# Varying a minibinder against an intracellular sulfur oxidation protein

The starting design was a 70-residue minibinder that laid its first and third helices against an intracellular sulfur oxidation protein. All structures here were predicted by computer, and each mutation's effect was calculated from the modelled interface rather than measured.

Target sequence: MSTLLLITSAPTSIHAWHALGLAQALKSKNEDFRVFFYQDGVQVANDFQWVPDDQRNLTHEWQKLSIRLPVCVSAALARGITDAENASRHQLSHHNLANNFELVGLGELADAVQSASRLLQF

Starting binder: NRVFSDEEASYYEAVFEKLLSKLEKKYPKSGPRIARELRQEFRSARSSGELTQDVVENLFIEALSARASQ

A model of the two together, with the target as the first chain:
Amino acid sequence: MSTLLLITSAPTSIHAWHALGLAQALKSKNEDFRVFFYQDGVQVANDFQWVPDDQRNLTHEWQKLSIRLPVCVSAALARGITDAENASRHQLSHHNLANNFELVGLGELADAVQSASRLLQF
Amino acid sequence: NRVFSDEEASYYEAVFEKLLSKLEKKYPKSGPRIARELRQEFRSARSSGELTQDVVENLFIEALSARASQ
């Protein structure tokens, strides 16, 4: 059984934290799963998101999992999140994609949906 | 909410068609009807000058939700 976690909620939403919790559980059981960040969920990949030192940082929690973290490039750009390549391509003055997150096209989402036996949206 | 150029809209329509094709293959009974309805919805948004990032995102989620409910 393969599971796709489609994360569409912003980091301020409890649903985004539920997605992390499930990913951690699936990884601890060595289950087959993938994640994809879309819509407001792409905001987790913003390296400039500040969190007080005494609170958990959702971006850092995802980075700790050491899994692929694909983020929809168009949804990210629309929300002000870019890597160096896309910043240069679109004449943007900075880049802020957090480490280990990857900007990818919607073709990858379509492929992930085709290969997954279960899709869970957060 | 910027309306996509024709070139941009053509790109998203092509990707959306790939998703709809996968829906049709995976769900042969209901997939063709659902794909036809979603394709029409996409084309209507495009022809009325309302194809924005938000609309494309919502159409993709609708297609994915239809798959999940099968």

On binder helix 1, Y12 and V15 rested on target L106, with Y12 also reaching target S74, and L19 met target A110. Binder K22 lay along target A110 and Q114, hydrogen-bonding to the latter and forming a salt bridge with target D111. Binder K26 bonded to the backbone of target A116.

On binder helix 3, Q53 sat against target S74 and A78, E57 paired with target R79, and N58 hydrogen-bonded to target Q39. Binder E57, F60 and I61 gathered around target Y38, while L64 covered target L109 and V113.

Each mutant was built from, and compared with, the best binder so far, called the parent.

## Helix 3 beside target S74 and L106

The predicted effect of Q53D was to weaken binding. The glutamine had hydrogen-bonded to target S74 and leaned on S74 and A78, whereas the aspartate only grazed target L106, with the binder in a different pose. A shorter, negatively charged side chain probably suited this uncharged patch poorly.

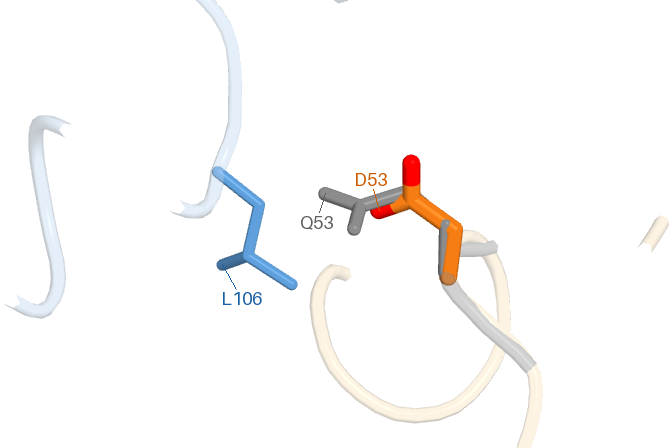
Q53D near target L106, with the parent laid onto the new pose, the old side chain in gray, the new one in orange and the target residue in blue. In every panel, a dashed line is a polar contact in that particular model; the discussion ignores those that don't recur across predictions.

With Q53D and F60A together, computed affinity probably sank far below the parent's. The complex could not be modelled with confidence. Alanine removed the ring that had rested on target Y38 and L106, which plausibly added to the harm seen with Q53D, although F60A was not tried alone.

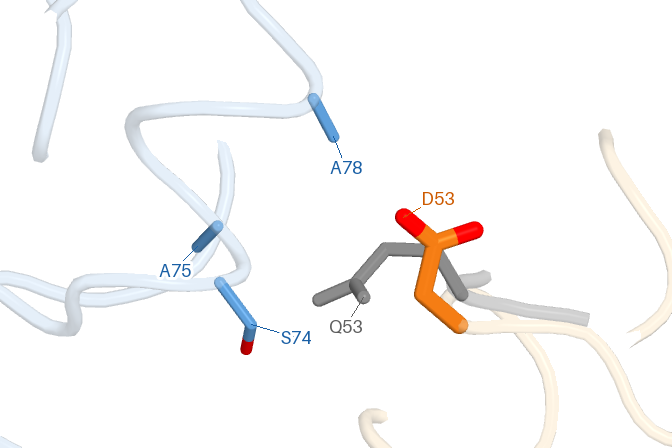
Q53D in the double mutant, laid onto the parent's pose beside target S74, A75 and A78.

Given F60Y, the binder was expected to bind the target about as well as before. Tyrosine, which adds a hydroxyl to the ring, stayed on target L106 but left target Y38, and the binder sat differently. Contact between this position and Y38 therefore seemed dispensable. The parent kept F60.

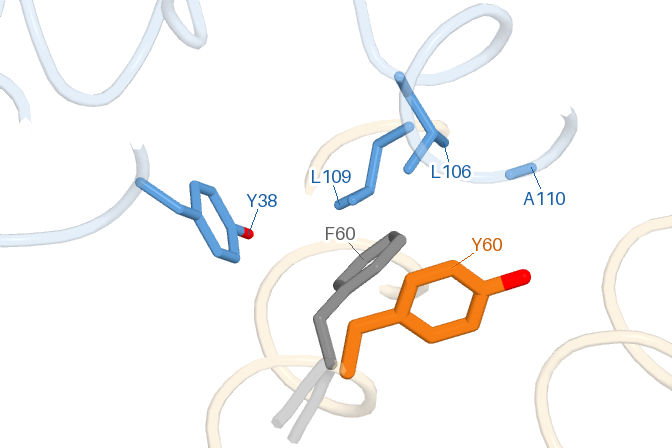
F60Y among target Y38, L106, L109 and A110.

## Helix 1 and the binder's tail

The binding prediction for V15I with S69D was a gain. Isoleucine, one carbon larger than valine, held on to target L106 and also reached G107, while binder K22 gained a hydrogen bond to the backbone of target Q114. Position 69, in the tail, made no stable contact before or after. Fuller hydrophobic packing is a plausible reason, but neither mutation was tested alone. Both were carried forward in the new parent.

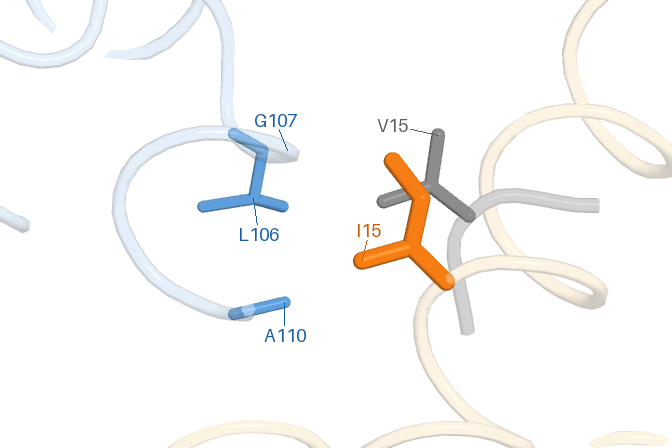
V15I beside target L106, G107 and A110.

## Helix 3 around target Y38, Q39 and R79

The binder bearing I61T was predicted to engage the target far less tightly than the parent. Isoleucine had nestled against target Y38, Q39 and Q121. In a changed pose, threonine hydrogen-bonded to Y38 and packed only against Q39. The new bond apparently could not repay the loss of nonpolar surface, perhaps because a polar group must give up water to enter an interface.

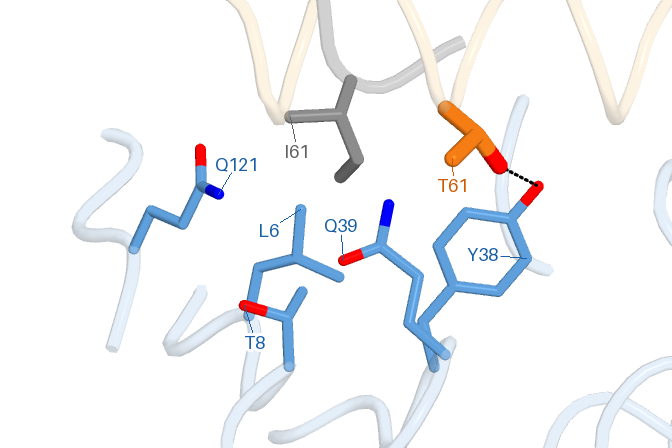
I61T with target L6, T8, Y38, Q39 and Q121.

F60I left predicted binding much as it was. Isoleucine touched target Y38 and L106 just as phenylalanine had, although binder I15 let go of target G107 and binder K22 lost its bond to the backbone of target Q114. A sizeable hydrophobic side chain seemed sufficient here, with or without a ring. The parent was unchanged.

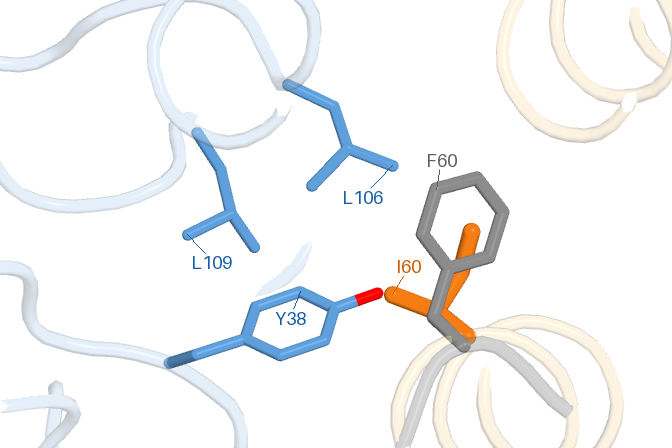
F60I beside target Y38, L106 and L109.

The I61L mutant's modelled affinity probably fell below the parent's. Leucine has the same volume as isoleucine but branches farther from the backbone, and it kept target Q121 while losing Y38 and Q39. Binder I15 also came away from target L106 and G107. New contacts elsewhere, including a salt bridge from binder K22 to target D111, apparently did not compensate in this parent.

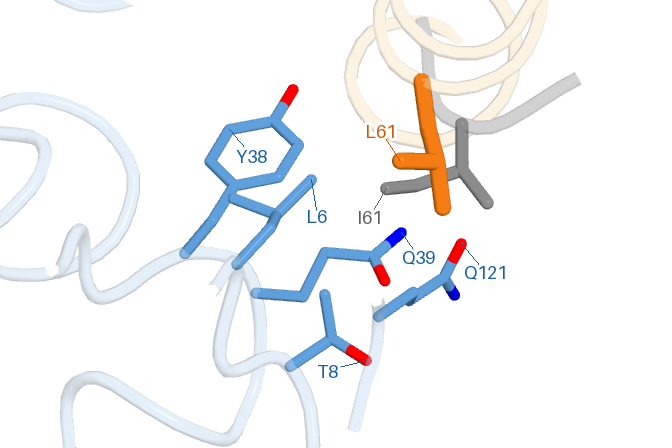
I61L among target L6, T8, Y38, Q39 and Q121.

With F60R, the binder was expected to bind the target far worse. Arginine kept target L106 but not Y38, and as the pose shifted, binder Y12 and I15 both lost their hold on L106. A new salt bridge between binder D54 and target R79 did not rescue it. Since tyrosine and isoleucine had been tolerated, the likely problem was a charge placed in the hydrophobic patch that both helices shared.

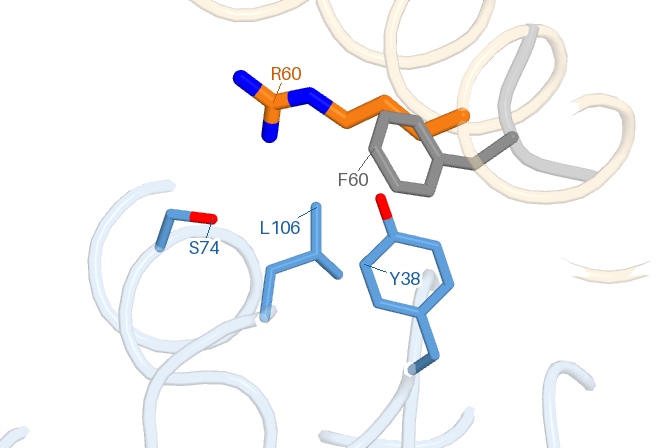
F60R near target Y38, S74 and L106.

For I61R, the computed outcome was a large loss of binding. Of the isoleucine's partners, target Y38, Q39 and Q121, arginine retained only Q39. Binder S65 also lost its hydrogen bond to Q121, though the backbone of binder L64 gained one. Read alongside I61T, this suggested that position 61 needed a nonpolar side chain even though its neighbours carried polar groups.

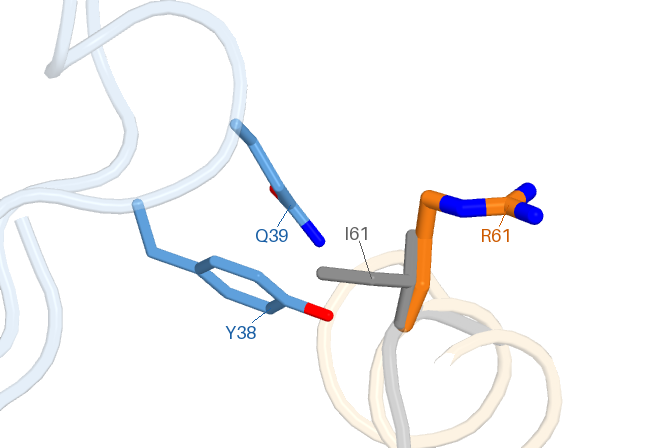
I61R beside target Y38 and Q39, with the parent laid onto the new pose.

The binder bearing D54E was modelled to hold the target about as tightly as the parent. Neither acid made a lasting contact with the target, so lengthening the side chain while keeping its charge presumably changed little. D54 stayed.

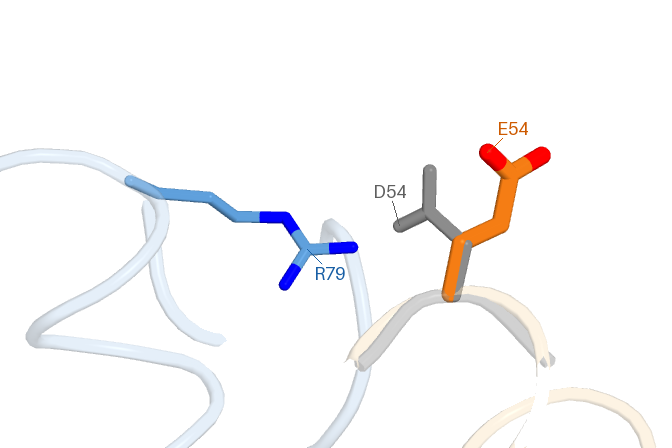
D54E shown with target R79.

## Helix 1 beside target D111

What K18R did to predicted binding was strengthen it. The lysine had only brushed target D111 and Q114, but arginine formed a salt bridge with D111. Its longer reach and broad charged tip probably let a nearly idle position engage this target helix, outweighing the hydrogen bonds that binder K22 lost to the backbones of target V113 and Q114. This mutant became the parent.

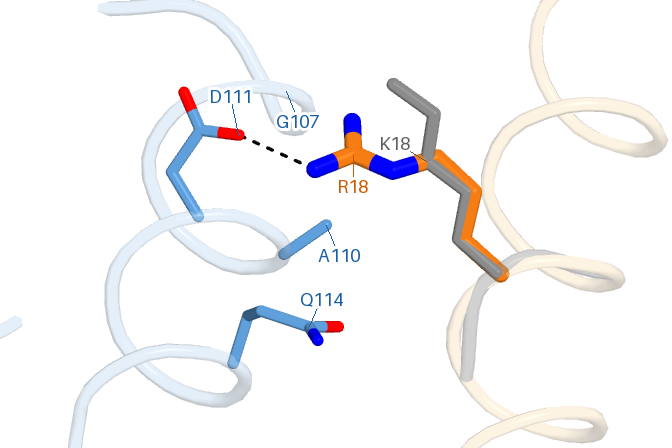
K18R with target G107, A110, D111 and Q114.

## The end of helix 3, over target V113 and L119

The L64P mutant's computed affinity probably dropped far below the parent's. Leucine had covered target V113 and L119, and with proline no reliable placement of the binder emerged. Proline cannot donate the backbone hydrogen bond that a helix relies on, so it may have distorted helix 3 as well as removing a hydrophobic contact.

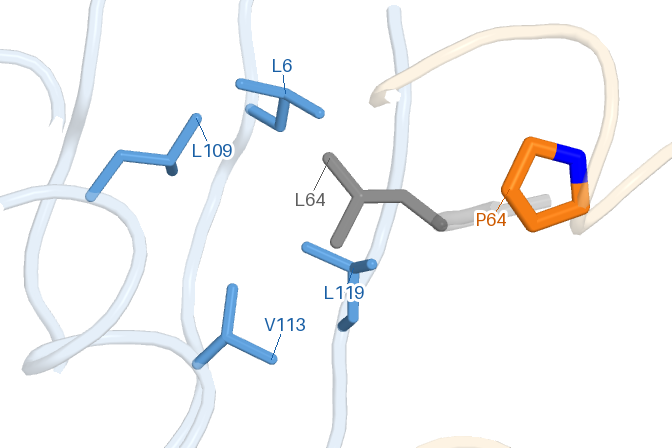
L64P laid onto the parent's pose, near target L6, L109, V113 and L119.

Given R67I, the binder was expected to bind the target better. Arginine had scarcely reached target L119, whereas isoleucine settled onto both V113 and L119. Binder L64 traded those two residues for target L6, and binder I61 picked up target T8, although binder N58 lost its bond to target Q39. A branched hydrocarbon probably matched this greasy surface better than a charged group did. R67I was carried forward.

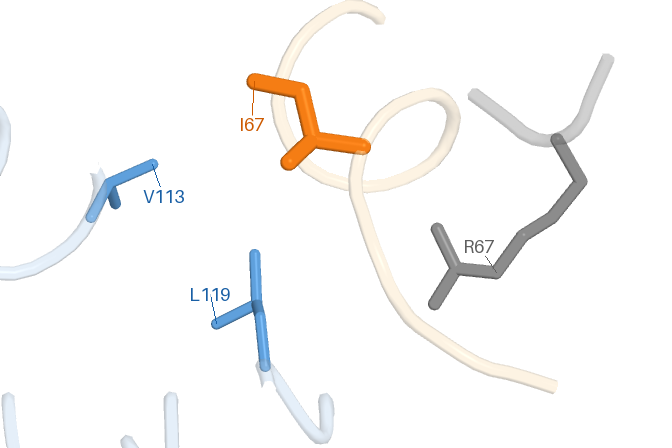
R67I beside target V113 and L119, with the previous parent laid onto the new pose.

## Across both binder helices

The binding prediction for R18I with Q53I was essentially no change. Binder I18 gave up the salt bridge to target D111 and a hydrogen bond to Q114, but lay against target A110 and Q114. Binder I53 still touched target S74, without the hydrogen bond or the contact with A78. Nonpolar packing may have replaced the polar bonds, or one mutation may have offset the other. Neither was kept.

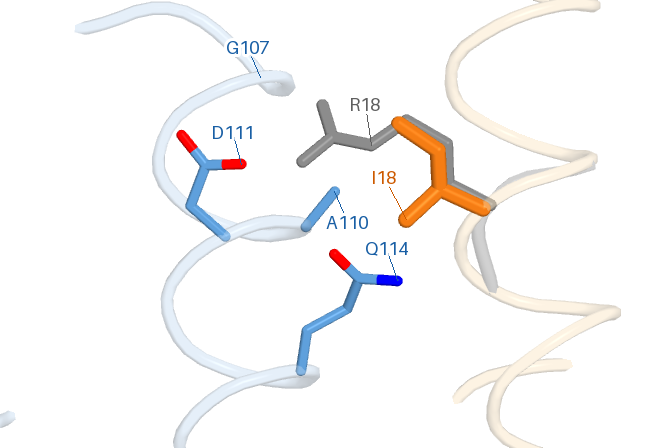
R18I among target G107, A110, D111 and Q114.

The binder bearing I67L was predicted to engage the target about as tightly as the parent. Leucine only skimmed target V113 and L119, where isoleucine had sat firmly, but binder L64 gained target L109. The hydrophobic contact seemed to have been redistributed, and the parent retained I67.

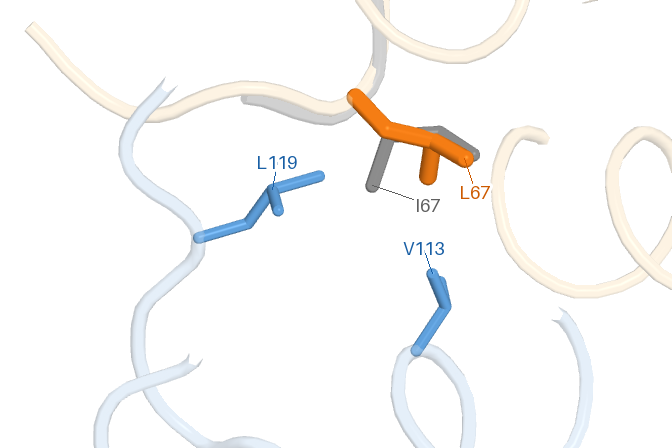
I67L next to target V113 and L119.

Together, Y12P and I61M greatly weakened predicted binding. Position 12 lost its hold on target L106, and methionine kept target Y38 while exchanging T8 and Q39 for L6 and Q121. The pose shifted, taking binder R18 off target A110 and binder L19 and K22 off target V113, while the binder's N-terminus met target E85 and N86. A proline disturbing helix 1 would fit these losses, but its share cannot be separated from the methionine's.

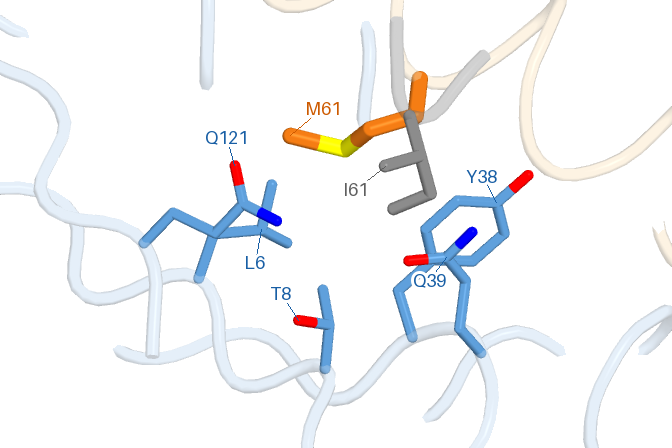
I61M with target L6, T8, Y38, Q39 and Q121.

When I61L was tried on the current parent, modelled affinity probably stayed level. Leucine now preserved the isoleucine's contacts with target T8, Y38 and Q39, though it was not adopted. The same mutation had been unfavorable before K18R and R67I arrived, suggesting that tolerance for a change of shape depended on the rest of the interface.

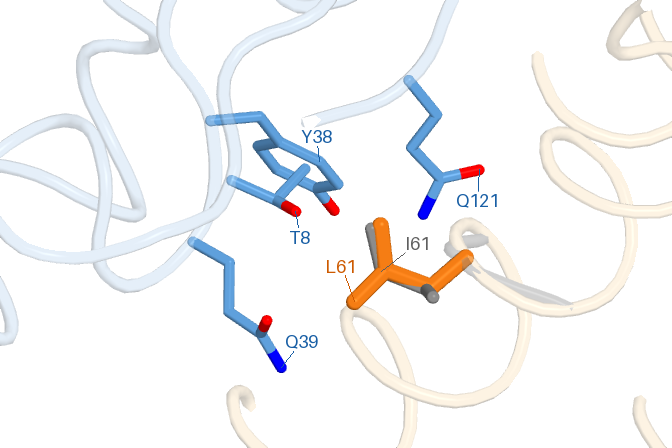
I61L beside target T8, Y38, Q39 and Q121.

With K22E, the binder was expected to bind the target much as before. Glutamate lay against target V113 and Q114 as lysine had, but lost the hydrogen bond to the Q114 backbone, while binder L64 gained target L109. Tolerance of a charge reversal suggested that the sign of the charge mattered little here. The parent kept K22.

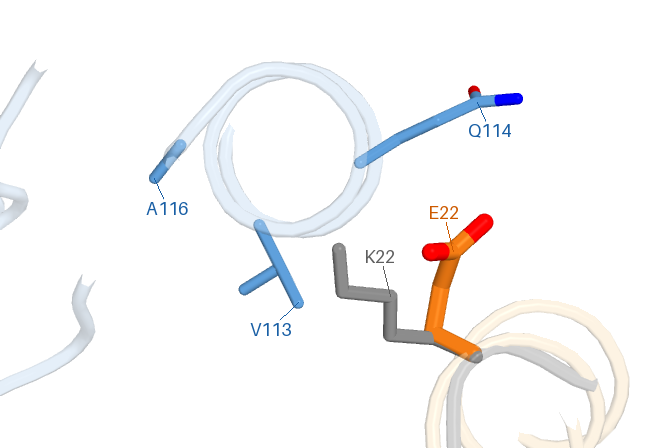
K22E near target V113, Q114 and A116.

## The interface as a whole

The best design carried V15I, K18R, R67I and S69D. It was predicted to bind far better than the start, and its interface was modelled with confidence. In this complex, binder D69 lay against target R118 and hydrogen-bonded to the backbone of target L119, contacts it had lacked when first introduced.

Final binder: NRVFSDEEASYYEAIFERLLSKLEKKYPKSGPRIARELRQEFRSARSSGELTQDVVENLFIEALSAIADQ

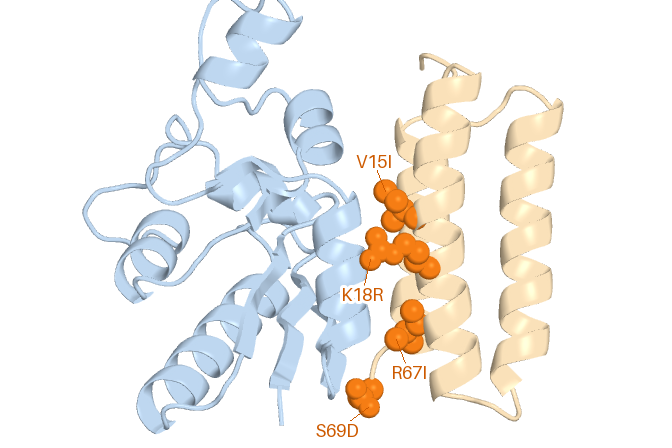
The whole final complex, with the target in pale blue, the binder in pale orange and the side chains that differ from the start as orange spheres.

For this target, the predictions favor a hydrophobic center shared between two intact helices. Binder Y12, I15 and a bulky, uncharged residue at 60 (phenylalanine, tyrosine or isoleucine) cover target L106. Position 61 favors isoleucine against target T8, Y38 and Q39, with leucine acceptable only in some backgrounds. Binder L19, L64 and an aliphatic residue at 67 extend the nonpolar surface over target L6, A110, V113 and L119.

Around that center, the predictions favor arginine over lysine at binder position 18, facing target D111, and glutamine over aspartate at 53, facing target S74, although isoleucine at both together was tolerated. Binder positions 22 and 54 accepted glutamate without benefit. The changes to avoid are arginine at 60 or 61, threonine at 61, aspartate at 53 (especially with alanine at 60), and proline within the helices that meet the target.